Q: An exposed phenylalanine sits amid the binding site on this acyl dehydratase from Halobacteria. How does a 63-residue minibinder meet it?

The target is: MSYRTFADVTVGDTIDCGTASVTREEILEFGARYDPLDIHTDPTAATETPFGDVIASGIHTFALTQPPVVEHFYANSDLVAAGHIKELRLPAPVRPGDTLAVSLDVVDKRTSVASDGRGVVTTRRTATVDGERVFEMQNDSVWSVPEE

The starting binder is: SISLKERLQRLKDEYEELLKEGNKQEADFVYQMMAVLVAEHKMAQGGSDDFSGDIDLSKYLDN

Co-folded model of the target and the binder:
Amino acid sequence: MSYRTFADVTVGDTIDCGTASVTREEILEFGARYDPLDIHTDPTAATETPFGDVIASGIHTFALTQPPVVEHFYANSDLVAAGHIKELRLPAPVRPGDTLAVSLDVVDKRTSVASDGRGVVTTRRTATVDGERVFEMQNDSVWSVPEE
Amino acid sequence: SISLKERLQRLKDEYEELLKEGNKQEADFVYQMMAVLVAEHKMAQGGSDDFSGDIDLSKYLDN
Repeated sequence: MSYRTFADVTVGDTIDCGTASVTREEILEFGARYDPLDIHTDPTAATETPFGDVIASGIHTFALTQPPVVEHFYANSDLVAAGHIKELRLPAPVRPGDTLAVSLDVVDKRTSVASDGRGVVTTRRTATVDGERVFEMQNDSVWSVPEE
Repeated sequence: SISLKERLQRLKDEYEELLKEGNKQEADFVYQMMAVLVAEHKMAQGGSDDFSGDIDLSKYLDN
């Protein structure tokens, strides 16, 4: 695994971040801890919804994508901090037993004029289950850039 | 009912604890989870499956 500098980041690249899977137990535990709505925590109540079962909280779906992105993009890099979320889509639910395929597209890259020695990378993070999009997010990240 | 503020409280508590421990990267991650929750709430209010724009967490973190 090689180190990734700000200079190594290329607009137009797609990074395959691999997969993340989720179990029913994990959905219930995450929901109980962070988002205790019935659709995330109560299998009996969830069977009465159009989904027929519990579904992952939207924040759980985001969290499932993070380890793949850390492993394949953020780790061993000039990353300083995550920036703000610019866009978010949650077009379909994540269900017990789903495997999310996670990828990043590098959509923009710029040097910050407000903070010398910093650059900003904008990525689009996508997760799919059997080809159906369940998560899409555009966010900035802040990277160190060597001073000259 | 469970308000957005109440749903955020658990994440806020964890965020503050991670900051106290000096765990900046994990704190950033939890901060992004909070932003996602707020974005999702706004999408639900608008009957939409997408969100774009700035999320102001300051009124949820002000204690």

A: The binder's second helix covers that residue, target F62. Its first helix lies against target R33 and Y34, and a short strand pairs with the backbone around target L88. All structures and binding outcomes here are computed, not measured.

Q: The first trial changes the binder's L to I at position 11 and F to L at position 51. L11 touches target Y34, and F51 makes a backbone hydrogen bond with target L88. What happens?

A: The pair comes out behind in the prediction. Both contacts persist and binder D28 gains target A82, so the contacts don't explain it.

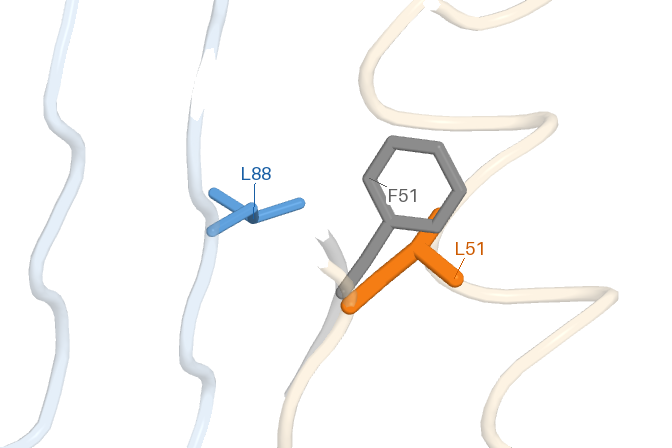
F to L at position 51 beside target L88, with the old side chain gray, the new orange and the target blue. These views use one predicted model apiece and draw its polar contacts as dashes; only those that persist from model to model count as bonds in the text.

Q: What about V to I at position 36, against target I59 and F62, with G to V at position 53, backbone-bonded to target K86?

A: This falls behind the start. Binder I36 additionally reaches target I85 and L88, but binder M43 loses target L90. The added bulk may shift the helix, though either replacement could be responsible.

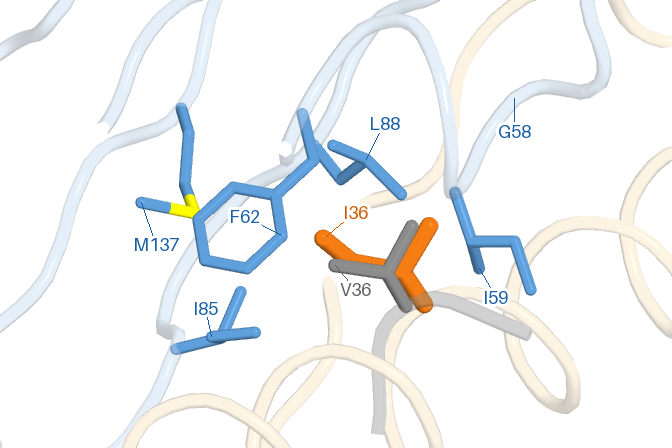
V to I at position 36 among target I59, F62, I85 and L88.

Q: And D to L at position 49 with F to I at position 51? Both bond to the target strand's backbone, and D49 also touches target P91.

A: The prediction puts this far behind, with no reliable binding arrangement. Leucine may suit that loop poorly, but the two effects aren't separated.

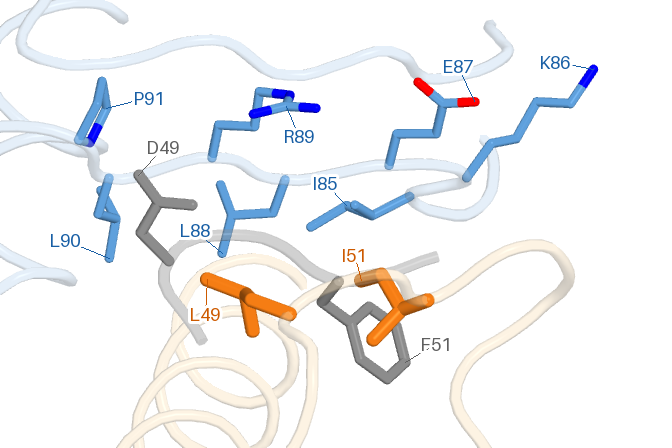
D to L at position 49 and F to I at position 51, overlaid on the earlier pose along target I85 to P91.

Q: Binder E14 bonds to target R33 and Y34, while F29 rests on target F62, A63 and Q66. What of E to M at position 14, F to R at position 29 and, in the strand, F to V at position 51?

A: They come out far behind, and the complex is uncertain. Losing a salt bridge while placing charge against a hydrophobic patch is a plausible cause.

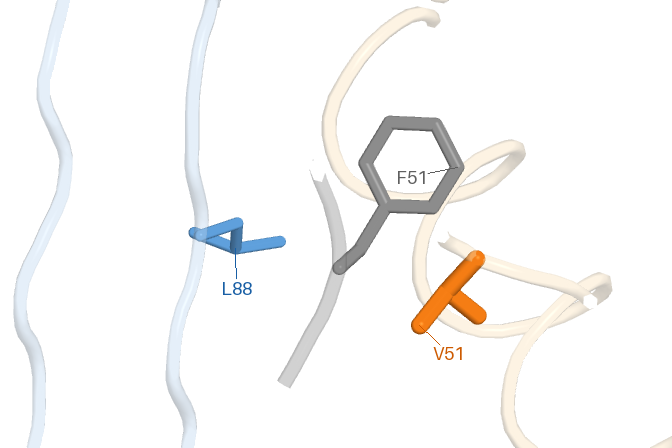
F to V at position 51, overlaid on the earlier pose beside target L88.

Q: Suppose the second helix takes V to G at position 36, L to Q at position 37 and M to Q at position 43? Together the originals cover target I59, F62, L88 and L90.

A: That lands far behind, with no dependable placement. It probably strips away too much hydrophobic surface, and glycine may weaken the helix.

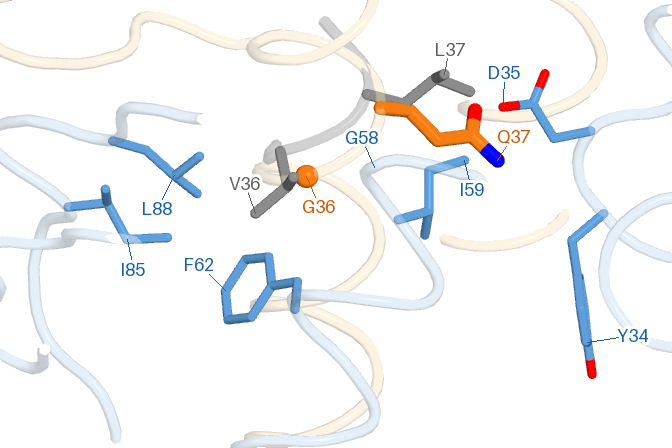
V to G at position 36 and L to Q at position 37 near target I59 and F62.

Q: How about E to F at position 14, the partner of target R33 and Y34, with E to G at position 40, near target D35 and L90?

A: Far behind in the prediction, without a trustworthy docked structure. The lost salt bridge and a glycine within the helix could both contribute.

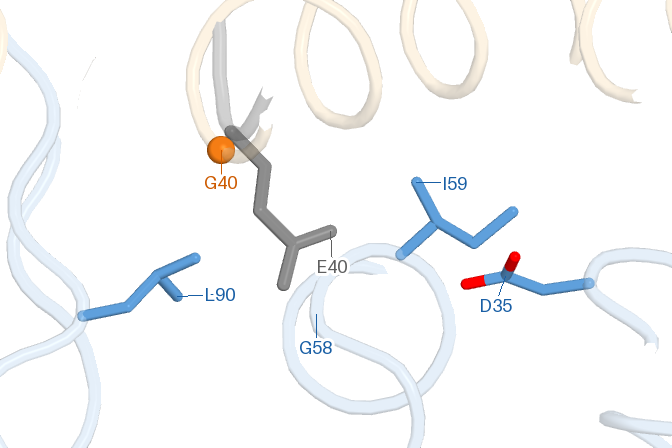
E to G at position 40 near target D35, G58, I59 and L90.

Q: Take K to L at position 42, D to S at position 50 and F to I at position 51. K42 has no consistent partner, D50 forms a salt bridge with target R89, and F51 pairs with target L88.

A: This comes out level, so the start stays. Binder S50 touches target R89 without the bridge, and I51 keeps the backbone bond. Isoleucine's acceptance here casts suspicion on the earlier leucine at position 49.

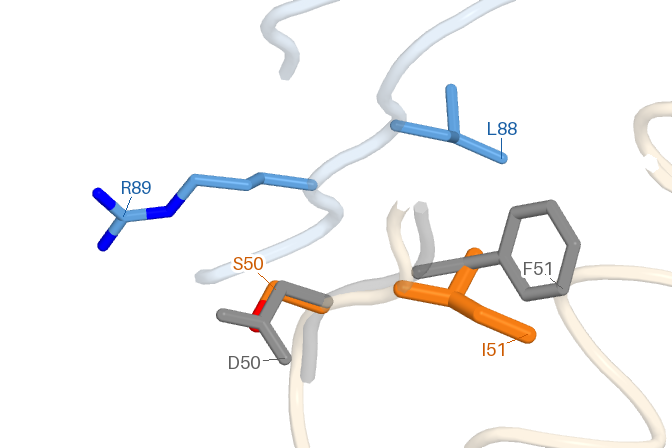
D to S at position 50 and F to I at position 51 beside target L88 and R89.

Q: What about A to Y at position 35, which only grazes target I85, with E to Q at position 40, close to the similarly charged target D35?

A: The pair comes out ahead in the prediction and becomes the best design so far. Binder Y35 rests on target I85, while Q40 hydrogen-bonds to target D35 and the backbone of G58 and I59. Relieved repulsion and added packing may both help.

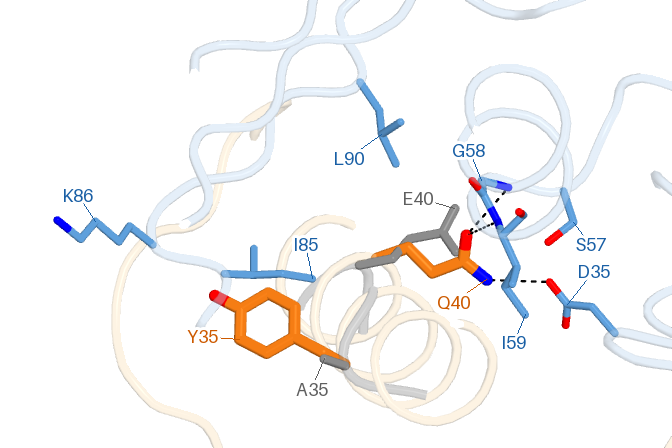
A to Y at position 35 and E to Q at position 40 with target I85, D35, G58 and I59.

Q: On that design, what does F to L at position 51 do alone, opposite target L88?

A: It comes out level and isn't kept. The backbone bond survives, suggesting the ring is dispensable and that position 11 caused the first trial's setback.

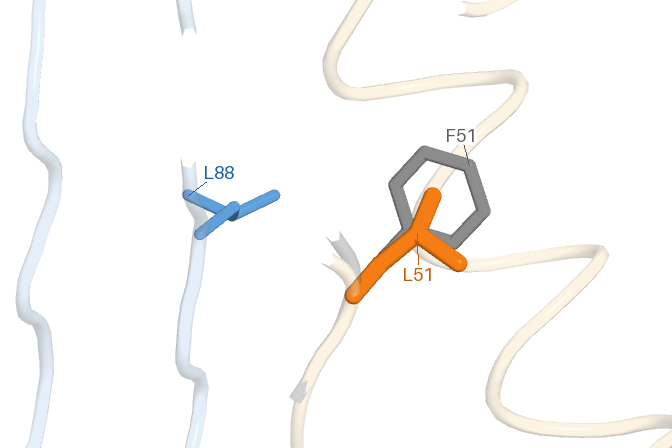
F to L at position 51 beside target L88.

Q: And F to V at position 29, over target F62, A63 and Q66?

A: The prediction is about unchanged, and F29 stays. Valine loses target A63 but holds the other two, which apparently suffices.

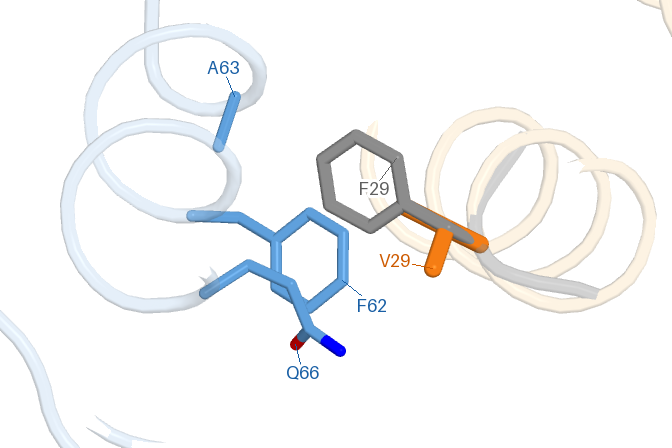
F to V at position 29 against target F62, A63 and Q66.

Q: Binder Q32 touches target F62 and I85 and bonds to the backbone of G83. How does Q to Y at position 32 fare?

A: It comes out behind. Tyrosine adds target A82, M137, N139 and D140, but binder G53 loses its backbone bond to target K86. The larger ring may disturb strand pairing.

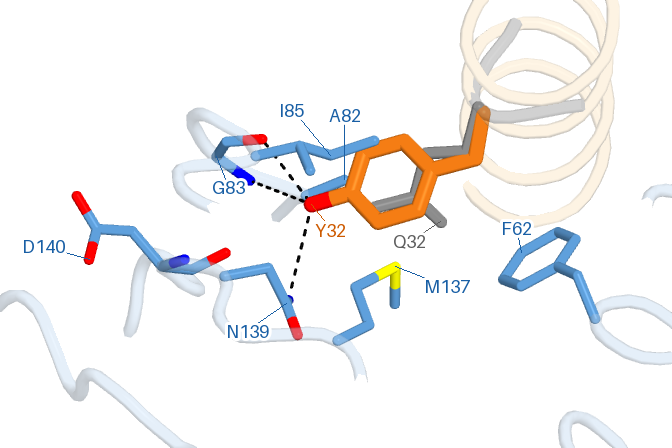
Q to Y at position 32 among target F62, G83, M137, N139 and D140.

Q: What of M to S at position 33, nestled among target F30, Y34, I59 and F62?

A: Serine falls behind in the prediction. It touches only target F62, probably being too short and polar for this hydrophobic pocket.

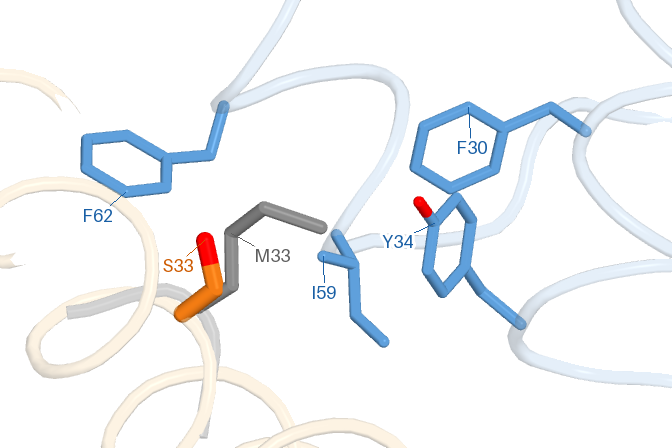
M to S at position 33 among target F30, Y34, I59 and F62.

Q: And Y to M at position 35, on target I85, with D to A at position 49, beside target L90 and P91?

A: Together they come out behind. Binder M35 touches target H84 and I85, while A49 keeps its backbone bond but loses target P91. Binder M33 and V36 also lose some contact, so looser packing may be responsible.

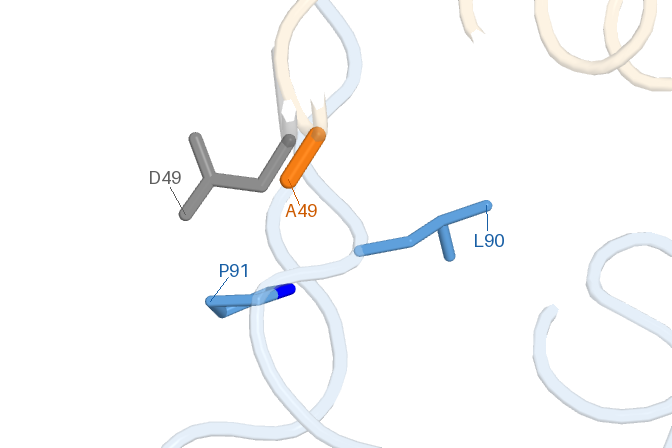
D to A at position 49 beside target L90 and P91.

Q: L to A at position 18 alters a first-helix residue with no regular target contact. Does it matter?

A: It comes out ahead and is carried forward. Alanine has no regular contact either. Binder D28 gains target A82, but that also happens in variants that fall behind, so the reason is unclear.

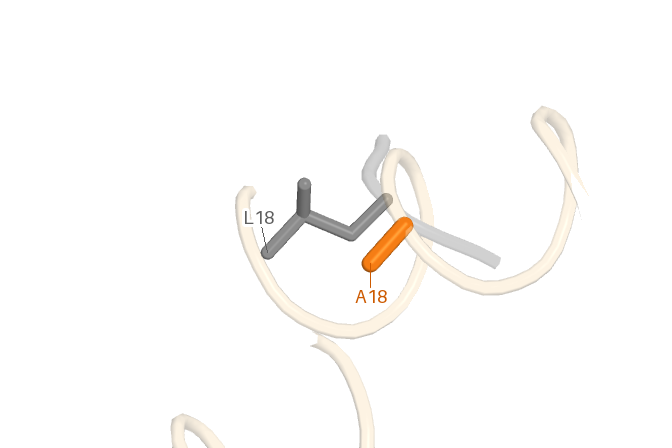
L to A at position 18, with no target residue near enough to draw.

Q: What about K to L at position 42, off the interface, D to K at position 50, against target R89, and F to V at position 51, paired with target L88?

A: The prediction puts the trio ahead, making it the best design so far. Binder K50 forms a salt bridge with target E87, binder S52 hydrogen-bonds to that same glutamate, and V51 keeps its backbone bond. Charge pairing and valine's preference for strands may help, though no replacement is isolated.

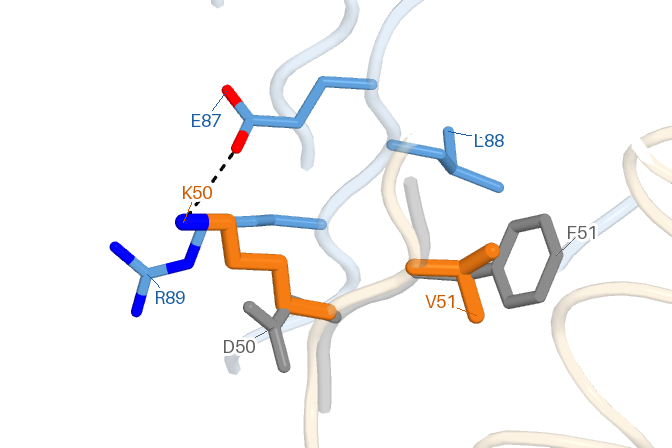
D to K at position 50 and F to V at position 51 beside target E87, L88 and R89.

Q: Consider R to D at position 7, M to F at position 33 and G to A at position 53. R7 forms a salt bridge with target D35, M33 touches target Y34, I59 and F62, and G53 pairs with target K86.

A: This comes out far behind, with no credible complex. Charge repulsion, pocket crowding or loop strain could each contribute.

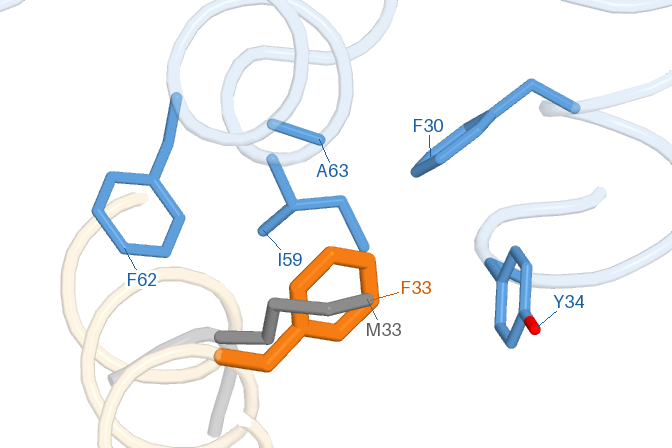
M to F at position 33 among target F30, Y34, I59 and F62.

Q: And M to L at position 33 alone, in that same pocket?

A: Leucine ends up behind, retaining only target F62. Hydrophobicity seems insufficient without methionine's flexible reach.

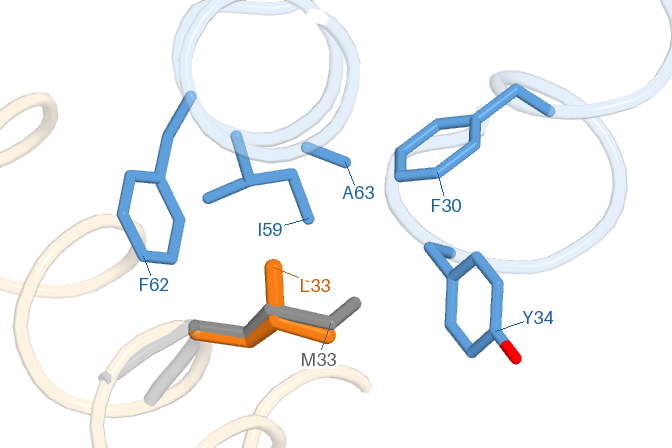
M to L at position 33 among target F30, Y34, I59 and F62.

Q: What does R to D at position 7 do alone, where arginine meets target D35 and P36?

A: It comes out level and isn't kept. Aspartate sits near the like charge of target D35, so that salt bridge appears dispensable. The earlier triple's setback probably involves position 33 or 53.

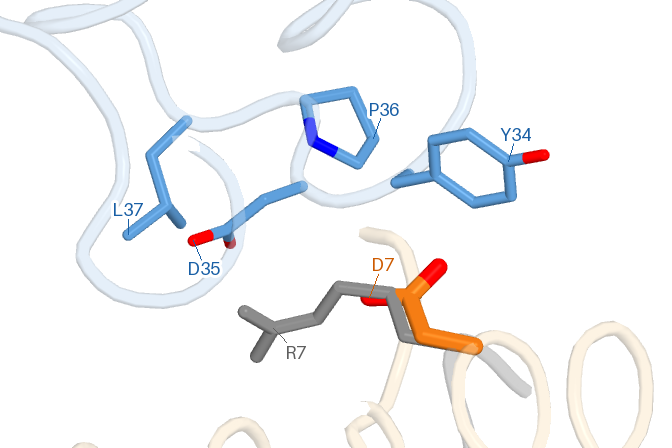
R to D at position 7 near target D35 and P36.

Q: Which design is best overall?

A: The one carrying A18, Y35, Q40, L42, K50 and V51. It comes out far ahead of the start, with a confidently predicted interface.

Its sequence is: SISLKERLQRLKDEYEEALKEGNKQEADFVYQMMYVLVAQHLMAQGGSDKVSGDIDLSKYLDN

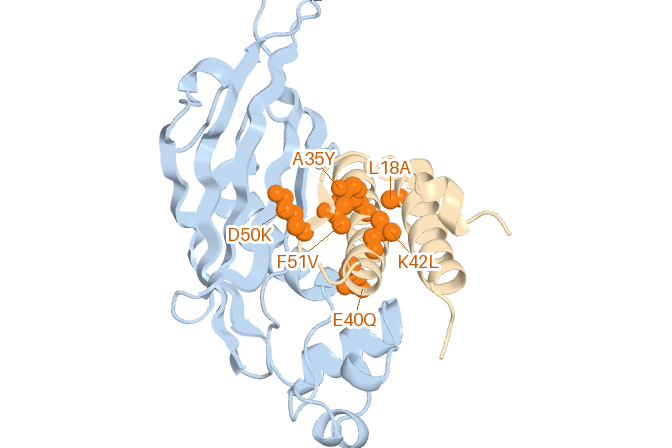
The final complex, with the target pale blue, the binder pale orange and changed side chains as orange spheres.

Q: So what does this target want from a binder?

A: The predictions favor a hydrophobic helix face over target I59, F62, L88 and L90, with flexible methionine at binder position 33 and nonpolar side chains at 36, 37 and 43. They favor tyrosine at 35 together with a neutral hydrogen-bonding residue at 40, and, for unclear reasons, alanine at 18. The binder's strand does best keeping its backbone pairing, with lysine at 50 facing target E87, while positions 7, 29 and 51 tolerate some change.

They disfavor serine or leucine at 33 and tyrosine at 32. Combinations that put glycine in the second helix or remove binder E14 or D49 are also worth avoiding.